The target is a bacterial glutathione peroxidase, with this sequence: MPLPDLTLQRLDGTPYPLTQLAGKVVLVVNVASRCGFTPQYEGLETLYRELGPKGLVILGFPCNQFGQQEPGDADEIARFCSLDYPVTFPIMAKCDVNGEHAHPFYQWLKQQKPGFLGLENVKWNFTKFLIDRDGNVVERFAPQAKPESLAEQIREML

The starting binder is an 85-residue miniprotein: GLLRILELIAELKRVLKPGDIVIDVDGDDITITVTLDKNDFETIWQVFDIMNEMHRVDPHVKPDAVLEDGNTVFVIKMNLKYLLQ

Structure prediction before any mutation:
Amino acid sequence: MPLPDLTLQRLDGTPYPLTQLAGKVVLVVNVASRCGFTPQYEGLETLYRELGPKGLVILGFPCNQFGQQEPGDADEIARFCSLDYPVTFPIMAKCDVNGEHAHPFYQWLKQQKPGFLGLENVKWNFTKFLIDRDGNVVERFAPQAKPESLAEQIREML
Amino acid sequence: GLLRILELIAELKRVLKPGDIVIDVDGDDITITVTLDKNDFETIWQVFDIMNEMHRVDPHVKPDAVLEDGNTVFVIKMNLKYLLQ
């Protein structure tokens, strides 16, 4: 299986084994609640409502490594994702995406699809990785790429 | 420290066209605004790197990014009072 043998932790602490993603198209996004790009939550939710029934999963990973723009704990993040930007796609426990303590899933993602000029580090909030139904990381999208701009590529993979 | 922040500001000016960067100074408050076409991926990547380094050097430097009318707009705020400590 191309996906690593990992179990993620949801924001509420419950497990999310990657085996649940088998056969799905997966969009992985590191997120923050205090960023100029935070309004992208709306586009992500719109994308998920349209394409989730057709096999899209969106995974949000709260991350405080860029400008310290996600300082809150799990309860604060959960309130934000239910009240300020109500989203229905899975939100994972807050994690690091760069450095020695980067979450193993992000270590794998970055290795599979390095950034500009082979530089693997995630550079800002709302960086996106796209995984096809076979578990291949096929694309890495820059933070400024709006979720709606990805829709046609995702439809073609579904 | 201050010297490293000034070097990073100089690097911003080196990688950007003069019309893409505005530096506003109001008393001790400095606001750097960078406006780039959203498809200028190489330059945008360089700006992310520079502003992340500014924040790492001094966490009182507050970087942010927003999308406005087909542009990526970076806003980097800092205060001389903190930089001089």

The site is made mostly of loops. The binder's second helix lies against target residues F116, K123, W124, P143 and Q144, and reaches G67 and Q68. Its third strand pairs, backbone to backbone, with the target's G36 and F37 and hydrogen-bonds to Q69. All structures and binding changes described here are a computational model's predictions, not experimental observations. Each mutant is made from the best design so far, called the template, and compared with it.

The first mutation is V66->R, in the binder's third strand, where the valine rests against target G36. Predicted binding by the mutant surpasses that of the starting design, so it becomes the template. The arginine also rests against G36 and gains no new partner, so the contacts do not explain the improvement.

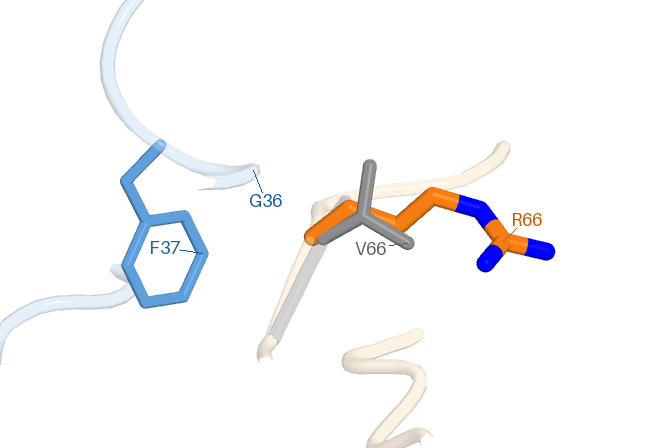
V66->R beside target G36 and F37, with the old side chain in gray, the new one in orange and target residues in blue. In every panel, a dashed line is a polar contact in that particular model; the text goes by what most predictions agree on, which may be fewer bonds.

L67->S changes the next residue along the strand, a leucine that packs against target F37, Q144 and K146. The predicted effect on binding is positive, and S67 joins R66 in the template. The serine only grazes those three residues. A small polar side chain may be easier to accommodate than a bulky hydrophobic one beside a glutamine and a lysine, even though it makes less contact.

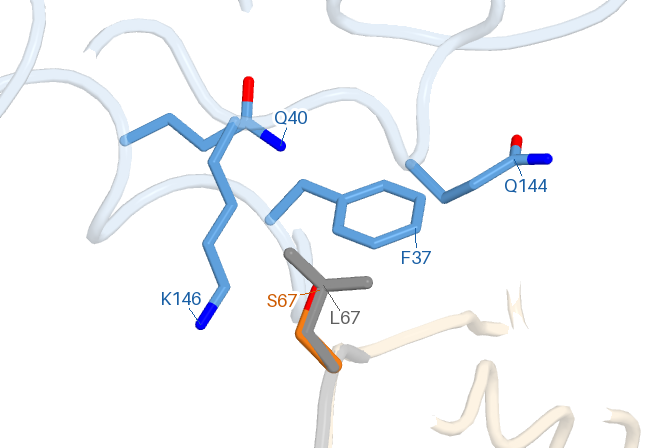
L67->S with target F37, Q40, Q144 and K146.

T72->V, in the binder's fourth strand, replaces a threonine that touches target Q144. Of the template and the mutant, neither is predicted to be the better binder, so T72 stays. Valine has nearly the same shape and makes the same contact, which suggests that the threonine's hydroxyl contributes little.

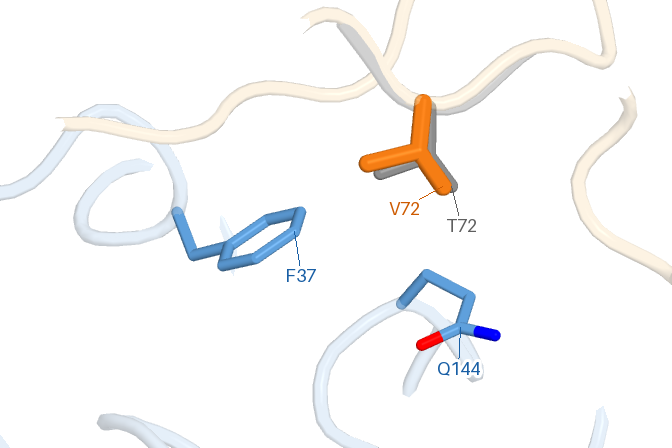
T72->V with target F37 and Q144.

K38->E reverses the charge of a binder loop residue whose backbone hydrogen-bonds to target Q144. The computed change in binding is negligible, and the mutation is not kept. The glutamate preserves the backbone bond and adds a salt bridge to target K146. A new ion pair need not help, perhaps because both charges give up favorable interactions with water to form it.

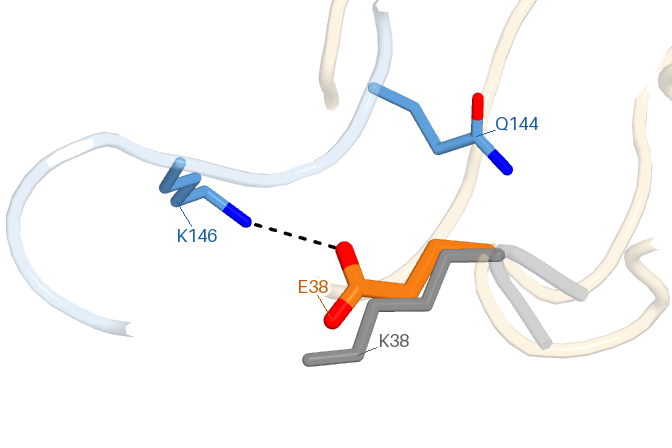
K38->E with target Q144 and K146.

D49->H, in the binder's second helix, replaces an aspartate that forms a salt bridge with target K123. Predicted binding falls far behind that of the template, which keeps D49. The model cannot place this mutant reliably on the target. Histidine is larger and mostly uncharged, so loss of the charge pairing is a likely cause.

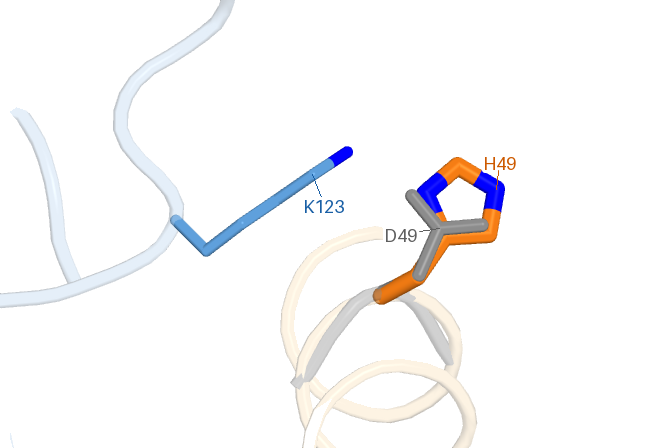
D49->H with target K123, the mutant overlaid on the template's pose.

K38->S puts a small side chain at the loop position whose backbone bonds to target Q144. The modelled effect on binding is neutral, and K38 remains. The hydrogen bond persists with serine, as it does with glutamate. Because it comes from the main chain, the choice of side chain probably matters little.

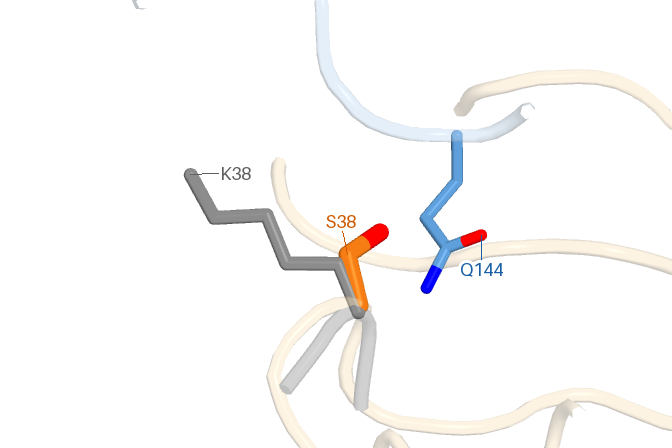
K38->S with target Q144.

D49->W exchanges the aspartate paired with target K123 for a large aromatic residue. Of the two designs, the template is by far the better predicted binder, and it is retained. No dependable bound structure emerges for the mutant. Tryptophan can stack against a lysine, but here that possibility seems no substitute for a negative charge.

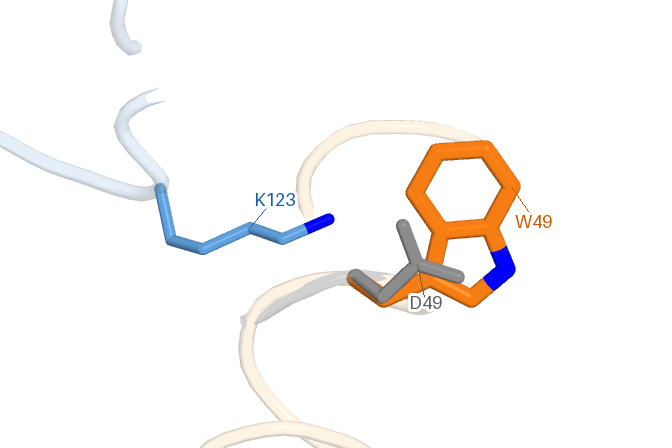
D49->W with target K123, the mutant overlaid on the template's pose.

D64->T alters the binder's third strand, where the aspartate hydrogen-bonds to target Q69 and to the backbone of target G36. The predicted change in binding is a large decrease, and the mutation is dropped. The mutant's position on the target is too uncertain to read contacts from. Threonine is uncharged and branches close to the backbone, so it probably cannot reproduce the carboxylate's interactions.

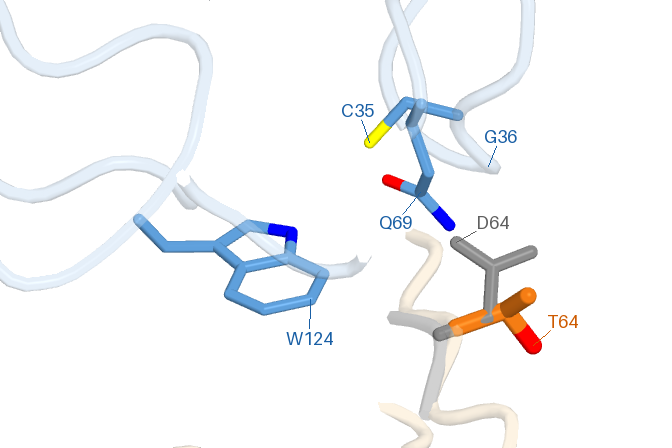
D64->T with target C35, G36, Q69 and W124, the mutant overlaid on the template's pose.

D64->N turns the same partner of target G36 and Q69 into an amide of similar shape. Computed binding trails that of the template by a wide margin, so D64 stays. The asparagine keeps both local hydrogen bonds, but backbone bonds disappear elsewhere: binder K38 to target Q144, binder P63 to target Q69, and binder A65 to target F37. Together with the threonine result, this suggests that the carboxylate helps seat the whole binder. Inspecting only the mutated residue would miss these losses.

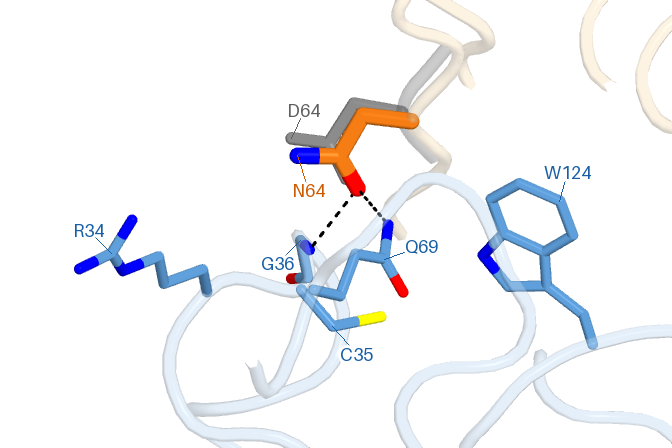
D64->N with target R34, C35, G36, Q69 and W124.

W45->D, in the binder's second helix, replaces a tryptophan lying against target F116, L119 and K123. The effect on predicted binding is positive, and the template now carries D45 along with R66 and S67. The aspartate gives up the contacts with F116 and L119, but still touches K123 and forms a salt bridge with it. That lysine now has two acidic partners, binder D45 and D49, one helical turn apart. The added charge pairing apparently outweighs the hydrophobic contact that is lost.

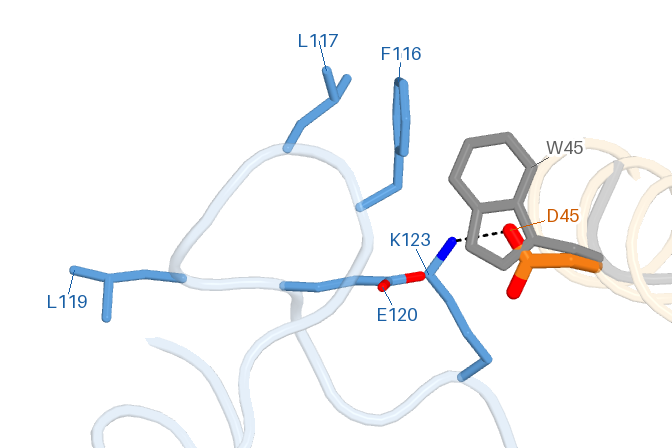
W45->D with target F116, L117, L119, E120 and K123.

D49->P removes the other aspartate of that pair, which also packs against target K123 and bridges to its charge. Between mutant and template, the prediction strongly favors the template, which is unchanged. The model finds no convincing binding arrangement for the mutant. Proline lacks the charge, as do histidine and tryptophan, and it may also distort the helix because it has no backbone amide hydrogen to donate.

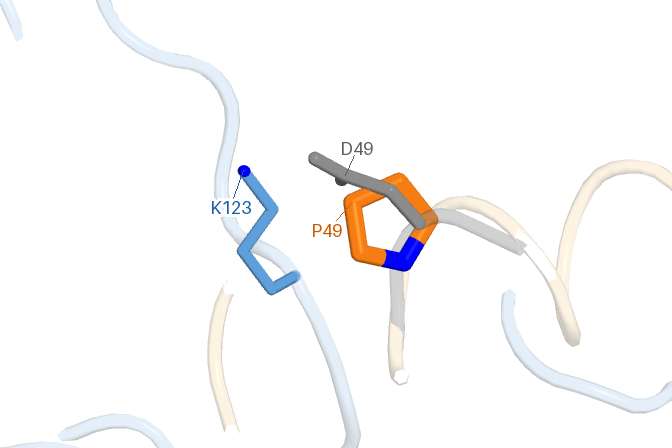
D49->P with target K123, the mutant overlaid on the template's pose.

F48->I changes a phenylalanine on the same binder helix that contacts target K123, W124 and P143. The computed change in binding is a decrease, so F48 is kept. Isoleucine still touches K123 and W124 but no longer reaches P143, while binder A65 gains a contact with target W124. The broad aromatic ring probably covers this patch better than a shorter, branched side chain can.

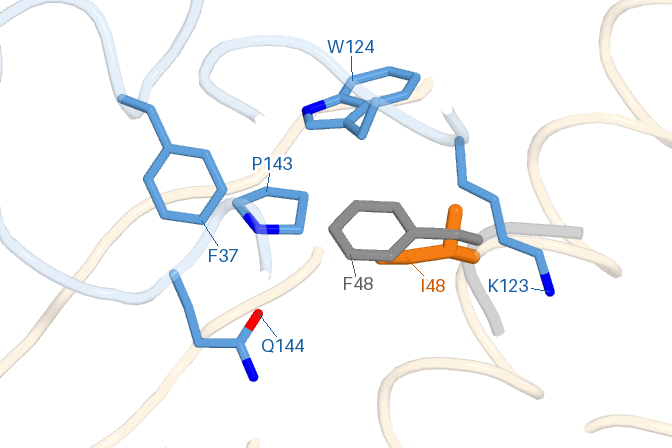
F48->I with target F37, K123, W124, P143 and Q144.

T72->V is tried again, now on the template containing D45, where the threonine still lies against target Q144. Predicted binding resembles that of the template, and the mutation is not carried forward. Valine again keeps the Q144 contact, so the hydroxyl appears dispensable in both backgrounds.

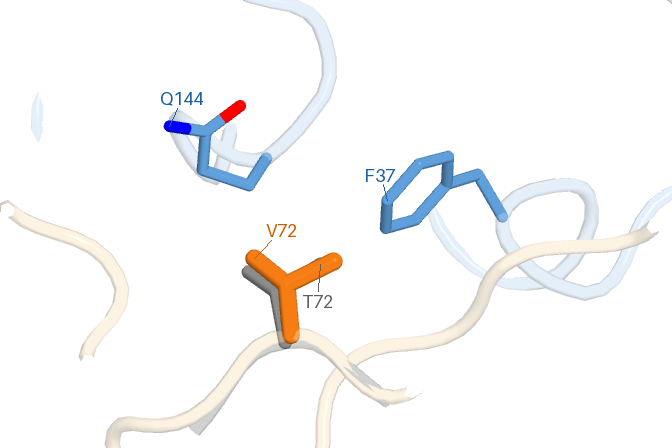
T72->V beside target F37 and Q144.

R66->K swaps one positive side chain for another at the strand position touching target G36. The expected effect on binding is neutral, and R66 stays. Lysine makes the same contact as arginine and valine. A long, positively charged side chain may suit this position better than valine, although no specific interaction shows why.

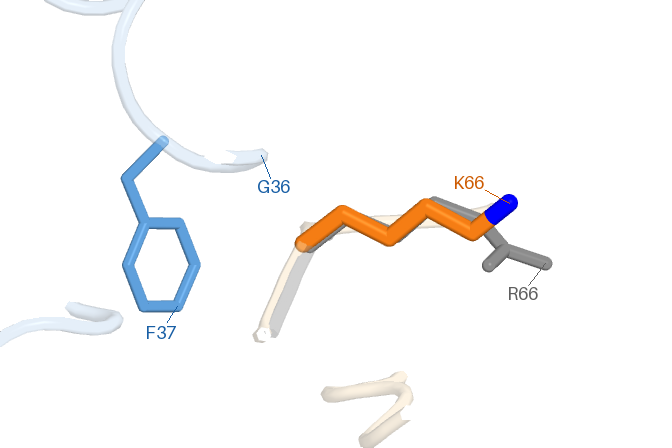
R66->K with target G36 and F37.

D49->I places a branched hydrophobic residue where the aspartate packs and pairs with target K123. Of the two, the template is predicted to bind far better, and it is retained. The isoleucine no longer engages K123 and only brushes target F37, while binder P63 loses its contact with target G67. This suggests that the binder shifts on the target once the charge at position 49 is gone.

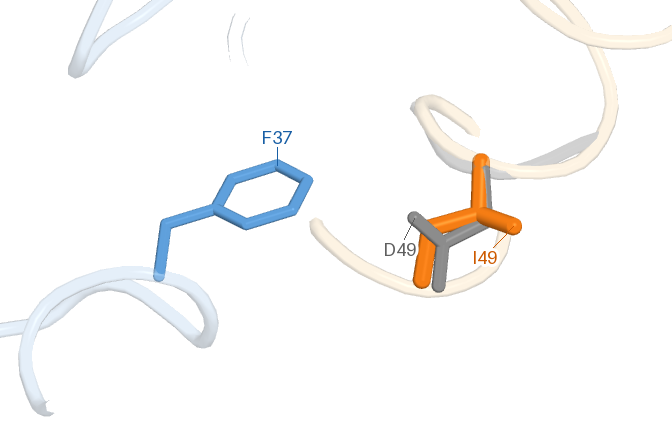
D49->I with target F37, the template overlaid on the mutant's pose.

D49->E lengthens the side chain that pairs with target K123 by one methylene group. The model predicts essentially no change in binding, so the template keeps D49. Glutamate preserves both the packing and the salt bridge. It is the only acidic replacement tried here and the only one tolerated, which points to charge mattering more than exact length.

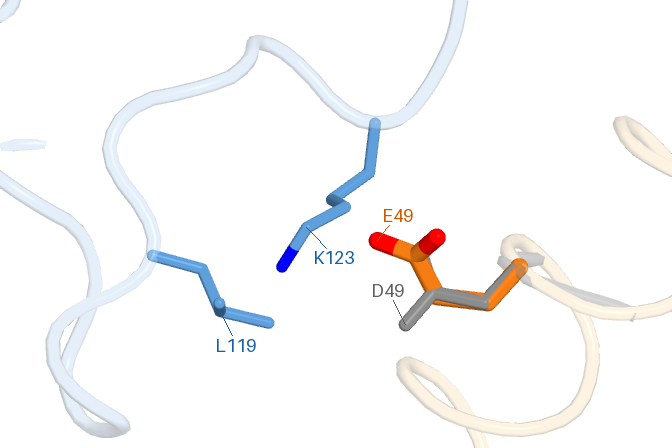
D49->E with target L119 and K123.

K17->A trims a lysine in a binder loop that has no consistent contact with the target. Modelled binding is much like that of the template, and K17 stays. The alanine makes no lasting contact either, so this position probably lies too far from the site to matter.

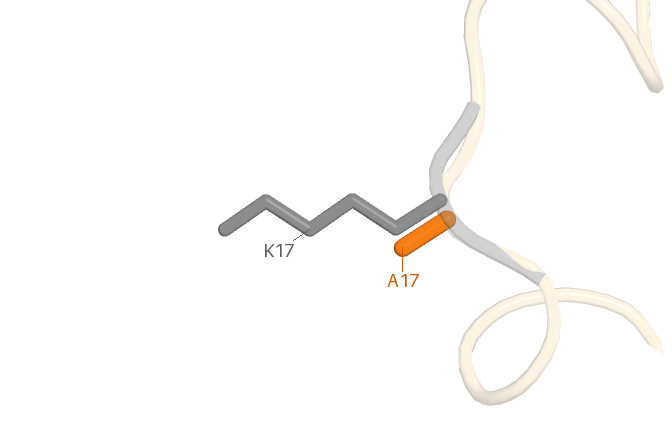
K17->A, with no target residue near enough to be drawn.

The best design overall carries W45->D, V66->R and L67->S. It is predicted to bind far better than the starting design, and its interface is modelled with confidence. Its sequence is: GLLRILELIAELKRVLKPGDIVIDVDGDDITITVTLDKNDFETIDQVFDIMNEMHRVDPHVKPDARSEDGNTVFVIKMNLKYLLQ

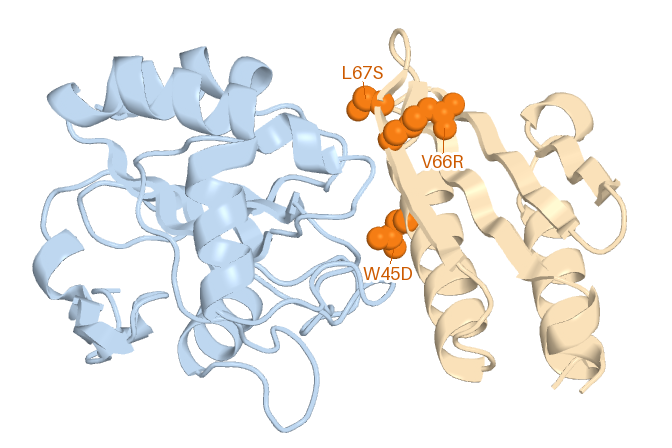
The final complex, with the target in pale blue, the binder in pale orange and the side chains that differ from the start as orange spheres.

Against this target, the predictions favor a binder that meets the target's K123 with negative charge. Binder position 49 needs an acid, either aspartate or glutamate, and position 45 does better with aspartate than with tryptophan. Next to them, binder position 48 prefers phenylalanine to isoleucine for covering target K123, W124 and P143. The other anchor is the binder's third strand, where D64 bonds to target G36 and Q69 and appears to support the backbone bonds of its neighbors P63 and A65. Binder I44, M51, N52 and H55 also line the interface, but their preferences are untested.

Around this core, the predictions favor arginine or lysine at binder position 66 and serine over leucine at 67, while positions 17, 38 and 72 tolerate the substitutions tried. The changes to avoid are removing the acid at 49, replacing D64 even with the similarly shaped asparagine, and trading the ring at 48 for a smaller branched side chain.